# A nanobody against a bacterial response regulator, mutation by mutation

The site on this bacterial response regulator poses a mixed chemical problem. An exposed strand offers backbone groups that need hydrogen-bond partners, while the surrounding helices and loops set leucines and prolines among charged side chains. A binder has to cover the greasy parts without stranding the polar ones. Every structure and binding effect described here is a computational prediction, not a measurement.

Target sequence: MSSNKGVVFVVDDDPGMLRSIGRILRQFGYGSLLFPTASAFENHADFDDVICVLLDINLGDGSGIEVRRRLKLAGNNVPVIYMTGNDSPLIRETALQSGCLAYLVKPFSAKLLIEPIERRSSTQTGYPP

Starting nanobody: QVQLQESGGGLVQPGGSLRLSCAASGLDVGNAIGSWYRQAPGKERELVATTSSSLPSSQYADSVKGRFTISRDNAKNTVSLQMNSLKPEDTAVYYCNLGTPGSNAILFYWGQGTQVTVSS

Predicted starting complex, target first:
């Protein structure tokens, strides 16, 4: 079951979204771990070989922006792709300050999801470490 | 395909100036969110400056306010960072970051980085 392209972590409190994203990632040759809550994600210890985290801003037990801040405080600089069903100028500005690979507004196409993941998984195009 | 080419880094004495430039192809800088980030050895990457057509003014990290100016040149399709009154603590790799708004996404593209070294 290992993927040659790497693993993406997905954090979203919508089970249908988790299943749909997991299926898209597998279709494009990526592995995934799916987390239905911020708590489940933050208790996970192993980030080796993770390409990026796809992180919902509005989680049932917290904010994806705050989750990202706690990861950075703990020294974890894993790249993030944000997703949201509630786009606003304030939320967008706050999410973008931390620097991310993409900011996706639900509903989004598989192409919009996969493009930033593929660019990150390639070390040949000048992406920062 | 989107490509970013950073230039303008180098070695400069304290108090000197440099101008970083980020030339883009495959995207329109005029509609993009333009940012510069930097990362010093052993430190986390930090946002230095950002500009966007949706903001009333450019935004800067406190450590660079009054010394650095971000700008866009739509005719040349570039984003630039004018860095004045440089200090040793400005030593870092500087990265151009361009975000392209779409209907349901903003995709971010990162340059490979350009080294700025401030040393006597």
């Amino acid at each position: 079951m290992s993927s040659n392209k790497g693993v993406v972590f997905v954090v979203d409190d919508d089970p249908g979204m988790l299943r749909s994203i997991g299926r898209i990632l597998r279709q494009f040759g990526y592995g995934s771990l799916l987390f239905p809550t911020a708590s489940a994600f933050e208790n996970h210890a192993d980030f080796d070989d993770v390409i990026c985290v796809l992180l919902d801003i509005n989680l049932g037990d917290g904010s994806g922006i705050e989750v990202r801040r706690r990861l950075k405080l703990a020294g974890n600089n894993v790249p993030v792709i944000y997703m949201t069903g509630n786009d606003s100028p304030l939320i967008r500005e706050t999410a973008l300050q931390s620097g991310c690979l993409a900011y996706l507004v639900k509903p989004f196409s598989a192409k919009l999801l996969i493009e930033p993941i593929e660019r990150r998984s390639s070390t040949q195009t000048g992406y920062p470490p | 395909q989107v490509q970013l080419q950073e230039s303008g880094g180098g070695l400069v004495q304290p108090g000197g100036s440099l101008r970083l430039s980020c030339a883009a192809s495959g995207l329109d800088v005029g509609n993009a969110i333009g940012s510069w980030y930097r990362q010093a050895p052993g430190k986390e990457r930090e946002l230095v400056a950002t500009t966007s057509s949706s903001l009333p003014s450019s935004q800067y990290a406190d450590s660079v306010k009054g010394r650095f100016t971000i700008s866009r040149d739509n005719a040349k399709n570039t984003v630039s960072l004018q860095m004045n009154s440089l200090k040793p603590e400005d030593t870092a790799v500087y990265y151009c970051n361009l975000g392209t708004p779409g209907s349901n996404a903003i995709l971010f593209y990162w340059g490979q980085g350009t080294q700025v070294t401030v040393s006597s």

Numbering runs sequentially along each chain, without an antibody scheme. At the start, CDR3 lies along the strand, with binder N104, I106 and F108 pairing backbone to backbone with target V105, Y103 and L101. From the nanobody's framework, Y37 and W110 rest against target G99. Each trial mutates the reference, meaning the best design so far.

## Trial 1: Y109W

For the binder carrying Y to W at position 109, predicted association with the target is favored over the starting design. Either ring at this CDR3 position lies against target R119.

The differences appear elsewhere. Binder R45 gains hydrogen bonds to target Y127 and the P128 backbone, binder L47 pairs with the backbone of target Q97, and binder I106 leaves target R92. The larger ring may shift how the framework sits. This becomes the reference.

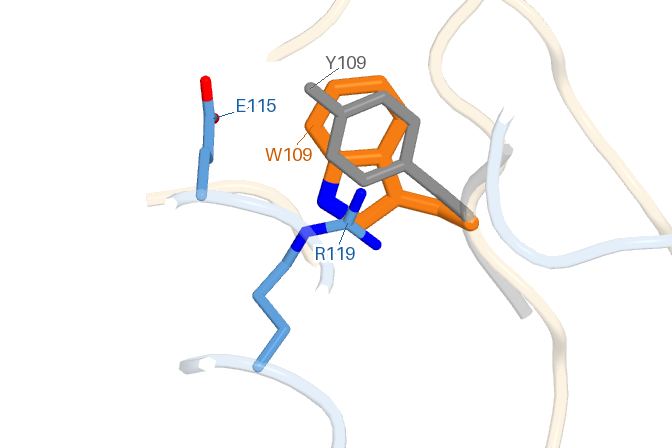
Y to W at position 109 beside target E115 and R119, with the old side chain gray, the new one orange and target residues blue. These views use one predicted model apiece and draw its polar contacts as dashes; the text goes by what most predictions agree on, which may be fewer bonds.

## Trial 2: N104G, A105Q, I106V, F108S

CDR3 takes N to G at position 104, A to Q at 105, I to V at 106 and F to S at 108. Honestly, this mutant looks like a large step backward in predicted binding, and it has no reliable placement on the target.

In the reference, binder F108 sits among target L96, C100, L101 and A102, a largely nonpolar patch that serine could hardly cover. Glycine may also loosen the paired backbone, but the effects cannot be separated.

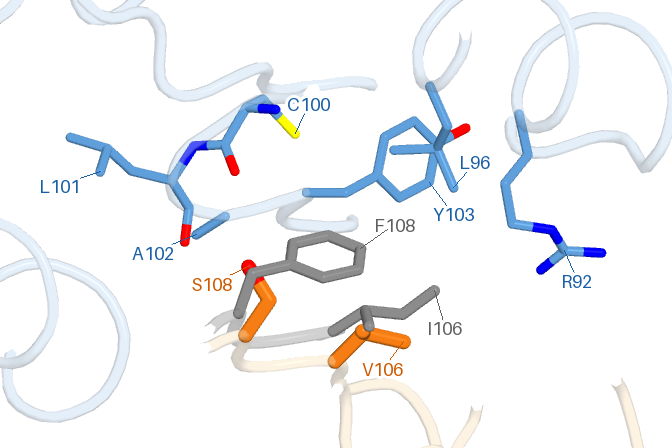
F to S at position 108 and I to V at 106, overlaid on the earlier pose near target R92, L96, L101 and Y103.

## Trial 3: A105V, L107D, F108L, W109S

The way I see it, combining A to V at position 105, L to D at 107, F to L at 108 and W to S at 109 is a heavy loss for predicted binding. No convincing complex emerges.

Aspartate puts a charge where binder L107 touches target P116, and the rings facing target L96 and R119 both disappear. Lost nonpolar contact is a plausible cause. The reference stands.

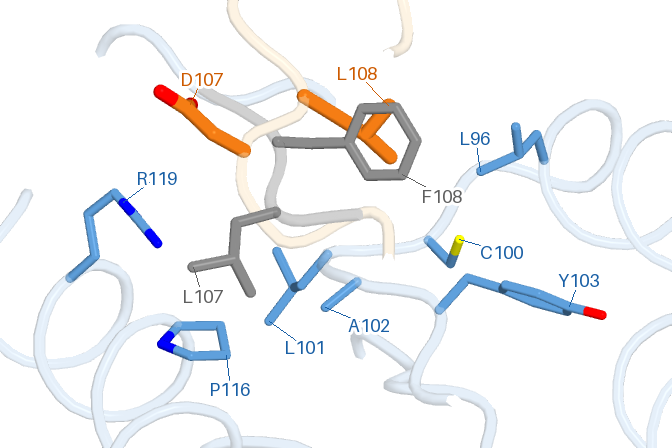
F to L at position 108 and L to D at 107, with target L96, L101, P116 and R119.

## Trial 4: A32V, G102I, S103E, W109Y

This trial combines A to V at position 32, G to I at 102, S to E at 103 and W back to Y at 109. The predicted effect on target engagement is an improvement over the reference.

In CDR3, I102 and E103 both reach target L112, where their predecessors made no lasting contact. Binder Y109 still meets target R119, V32 in CDR1 stays off the interface, and binder A105 and I106 pick up target L104 and R92, respectively. Framework hydrogen bonds to target P129 and Q97 drop out. I suspect that covering L112 helps, though no single mutation can take the credit. All four carry forward.

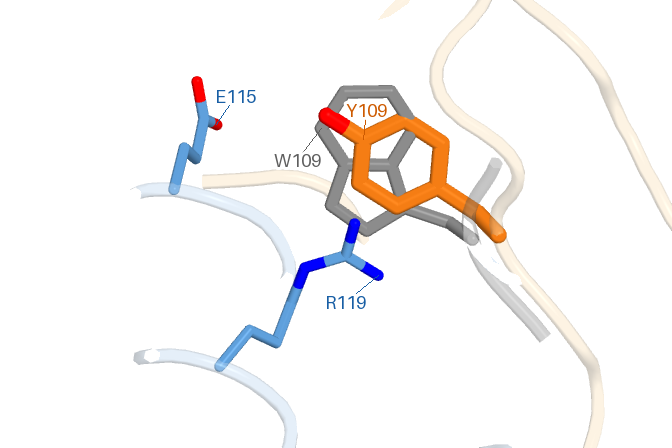
W to Y at position 109, with target E115 and R119.

## Trial 5: L55S

As for L to S at position 55, predicted binding is essentially unaffected. Neither side chain at this CDR2 position holds a contact with the target, which probably explains the indifference to polarity. The reference keeps leucine.

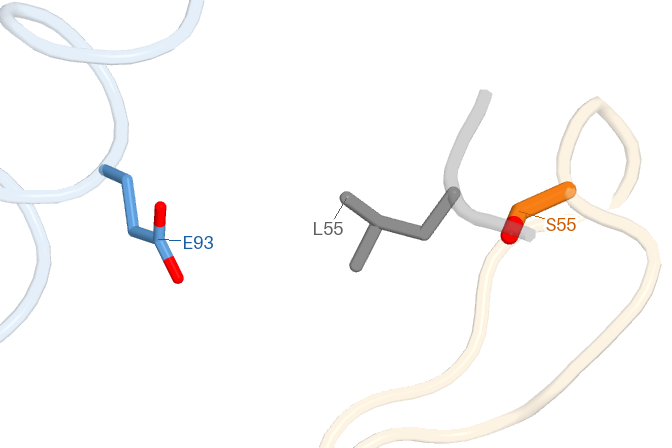
L to S at position 55, with target E93.

## Trial 6: T100L

With T to L at position 100, modelled association is favored over the reference. Neither residue at this CDR3 position steadily touches the target, although binder R45 regains its hydrogen bond to the backbone of target P129. Leucine might help shape the loop, but the local contacts do not explain the gain. The mutation is kept.

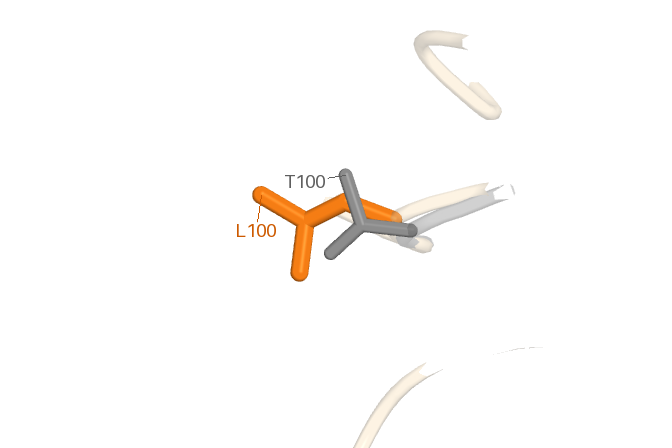
T to L at position 100, with no target residue near enough to draw.

## Trial 7: N31S

Honestly, N to S at position 31 looks like a wash in the prediction. One small polar CDR1 residue replaces another, and neither engages the target. The reference is unchanged.

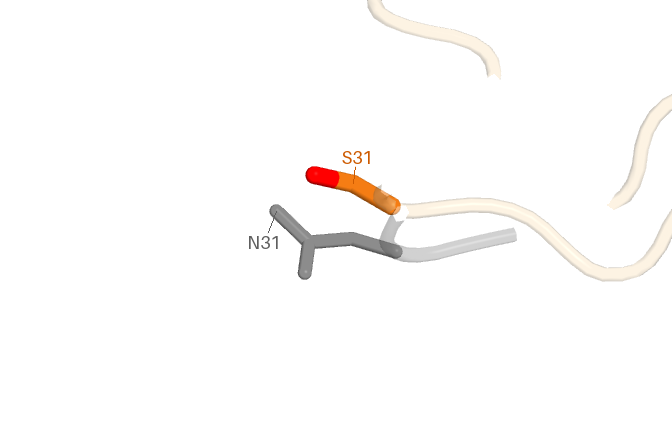
N to S at position 31, with no target residue within drawing range.

## Trial 8: E103Y, N104Q, A105Y, I106Y

To my eye, E to Y at position 103, N to Q at 104, A to Y at 105 and I to Y at 106 add up to a major loss for computed binding. The variant finds no dependable binding position and is dropped.

The binder's small A105 normally tucks against target L104 and L112, while I106 lies against target R92 and Y103. Tyrosines here may be too bulky to let the backbones pair.

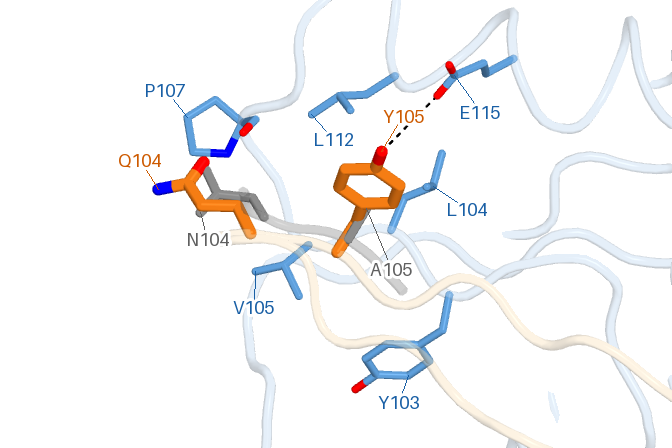
N to Q at position 104 and A to Y at 105, with target L104, V105, P107 and L112.

## Trial 9: N104W, I106Y, L107I, F108L

Here the mutations are N to W at position 104, I to Y at 106, L to I at 107 and F to L at 108. Predicted engagement falls far below the reference, with no trustworthy structure to inspect.

All three binder residues that pair with the target backbone change shape together. The stretch remains hydrophobic, so greasiness alone seems insufficient.

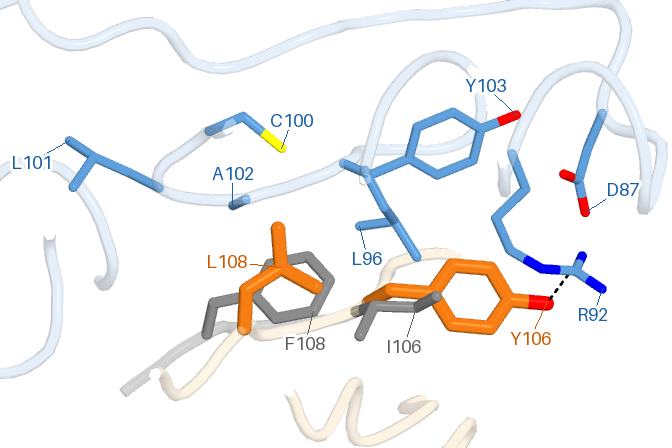
F to L at position 108 and I to Y at 106, with target R92, L96, L101 and Y103.

## Trial 10: E103D, I106Y, F108D, Y109L

With E to D at position 103, I to Y at 106, F to D at 108 and Y to L at 109, predicted binding suffers badly. The bound arrangement is uncertain.

Burying aspartate in place of binder F108 would probably be costly, and leucine cannot make the hydrogen bond that binder Y109 now offers target E115. Any of the four could contribute, and none is kept.

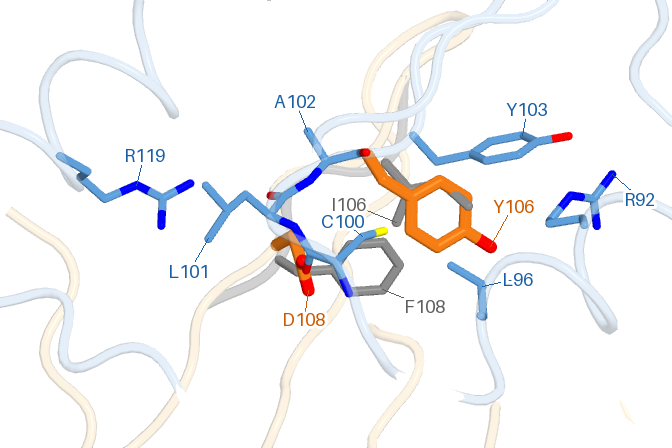
F to D at position 108 and I to Y at 106, overlaid on the earlier pose near target R92, L96, L101 and Y103.

## Trial 11: E103P

For the binder carrying E to P at position 103, predicted association is disfavored relative to the reference. Glutamate rests against target L112, whereas proline only grazes it.

Three other contacts go too: binder N104 to the target P107 backbone, binder A105 to target L104, and binder Y109 to target E115. Proline's restricted backbone may distort the neighboring stretch of CDR3.

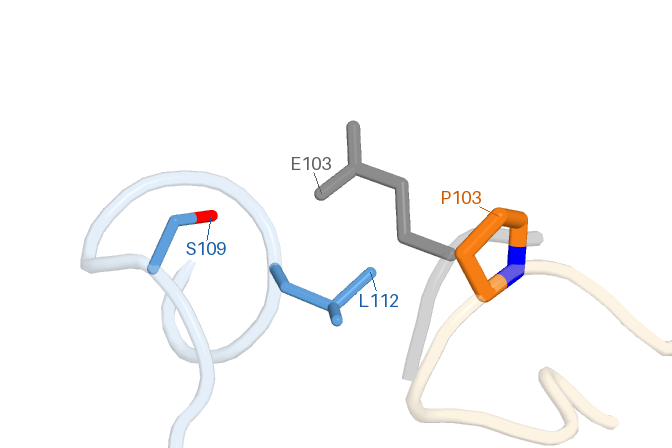
E to P at position 103, with target S109 and L112.

## Trial 12: N104Y, I106L, F108H, Y109F

This variant carries N to Y at position 104, I to L at 106, F to H at 108 and Y to F at 109. Frankly, it looks like a long step backward in predicted binding, and its placement is unresolved.

It removes the amide that bonds to target P107 and the hydroxyl available to target E115, while offering the L96 patch a more polar ring. Those costs may well accumulate.

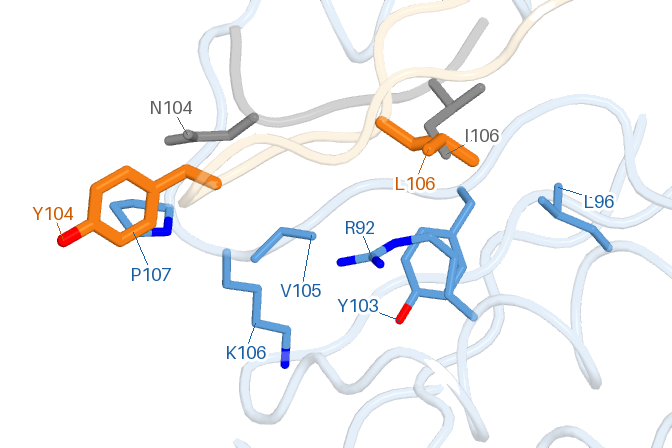
N to Y at position 104 and I to L at 106, with target R92, Y103, V105 and P107.

## Trial 13: E103Y

The way I see it, E to Y at position 103 is a loss for predicted binding. The contact with target L112 disappears and nothing replaces it. Glutamate's flexible methylenes can perhaps lie against that leucine with the charge left in water, a fit that neither tyrosine nor proline reproduces. Glutamate stays.

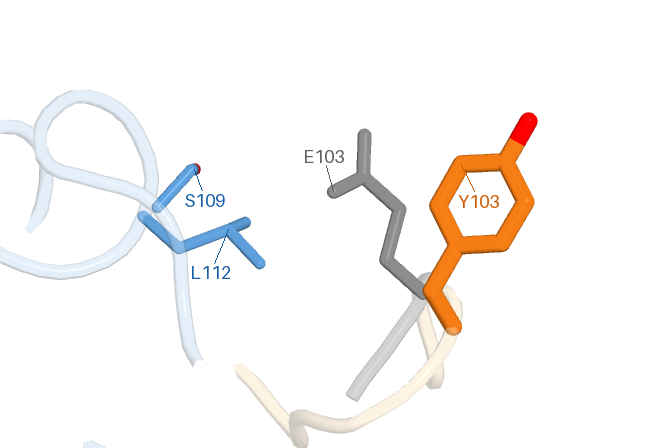
E to Y at position 103, with target S109 and L112.

## Trial 14: N104I

The computed effect of N to I at position 104 is sharply reduced engagement relative to the reference. Isoleucine keeps both backbone pairing and packing with target V105, and even touches the target's own F108. However, it loses the hydrogen bond to the target P107 backbone.

I infer that extra nonpolar contact cannot replace a well-placed amide. This may also contribute to the losses in the combined mutants that replace binder N104.

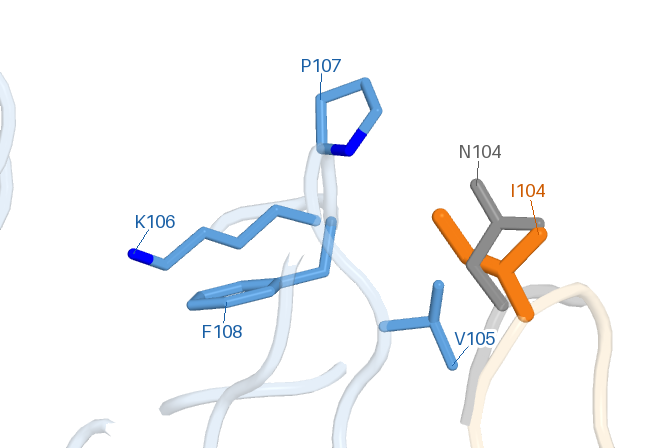
N to I at position 104, with target V105, K106, P107 and F108.

## Trial 15: N104S, A105I, F108K, Y109W

As for N to S at position 104, A to I at 105, F to K at 108 and Y to W at 109, expected binding suffers severely, and no credible complex results.

Tryptophan at 109 is favorable in trial 1, so I suspect the others. Serine may fall short of target P107, isoleucine may crowd target L104 and L112, and lysine brings charge to a nonpolar patch.

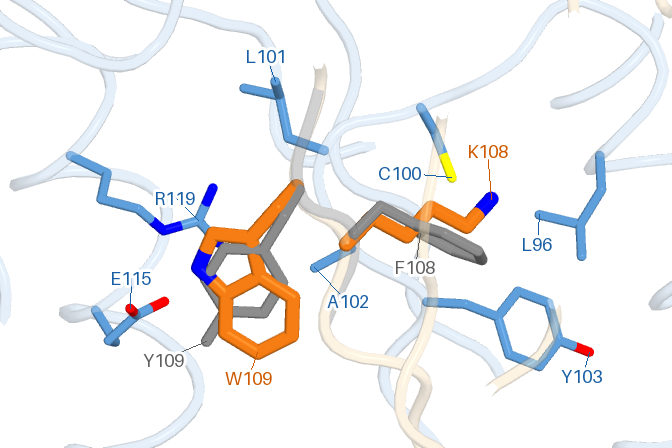
F to K at position 108 and Y to W at 109, overlaid on the earlier pose near target L96, L101, E115 and R119.

## The resulting design: A32V, T100L, G102I, S103E

The best design is the reference established in trial 6. It is predicted to bind far better than the starting nanobody, with a confidently modelled interface.

Final sequence: QVQLQESGGGLVQPGGSLRLSCAASGLDVGNVIGSWYRQAPGKERELVATTSSSLPSSQYADSVKGRFTISRDNAKNTVSLQMNSLKPEDTAVYYCNLGLPIENAILFYWGQGTQVTVSS

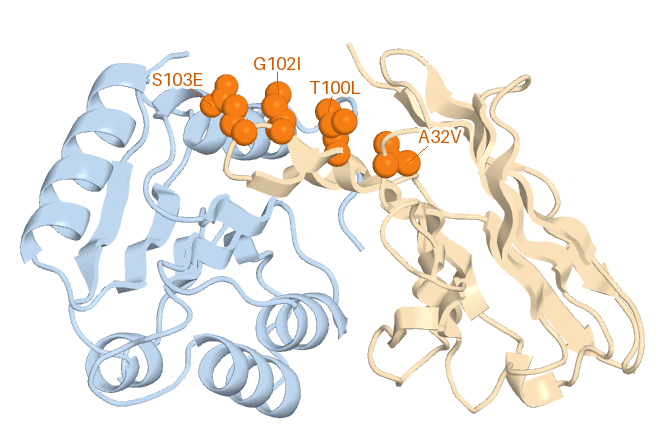
The final complex, with the target pale blue, the binder pale orange and side chains that differ from the start as orange spheres.

## What this target wants

The predictions favor a CDR3 that pairs with the backbone of target L101, Y103 and V105. Single mutations give the clearest support to binder N104, whose amide reaches the target P107 backbone, and E103, which lies against target L112. Leucine at binder position 100 is also favored, apparently indirectly.

Contacts and combined mutations suggest the rest of the binder's needs: a small residue at 105, a branched hydrophobe at 106, a nonpolar residue at 107 and phenylalanine at 108. Position 109 accommodates tyrosine or tryptophan against target R119, with tryptophan ahead in the only isolated comparison. Framework Y37, R45, L47 and W110 complete the interface but remain untested, and R45 sits near the like charges of target R68 and K72.

Serine at binder position 31 or 55 makes little predicted difference. The predictions argue against proline or tyrosine at 103, against trading the amide at 104 for a hydrophobe, and against rewriting several residues from 104 to 108 at once.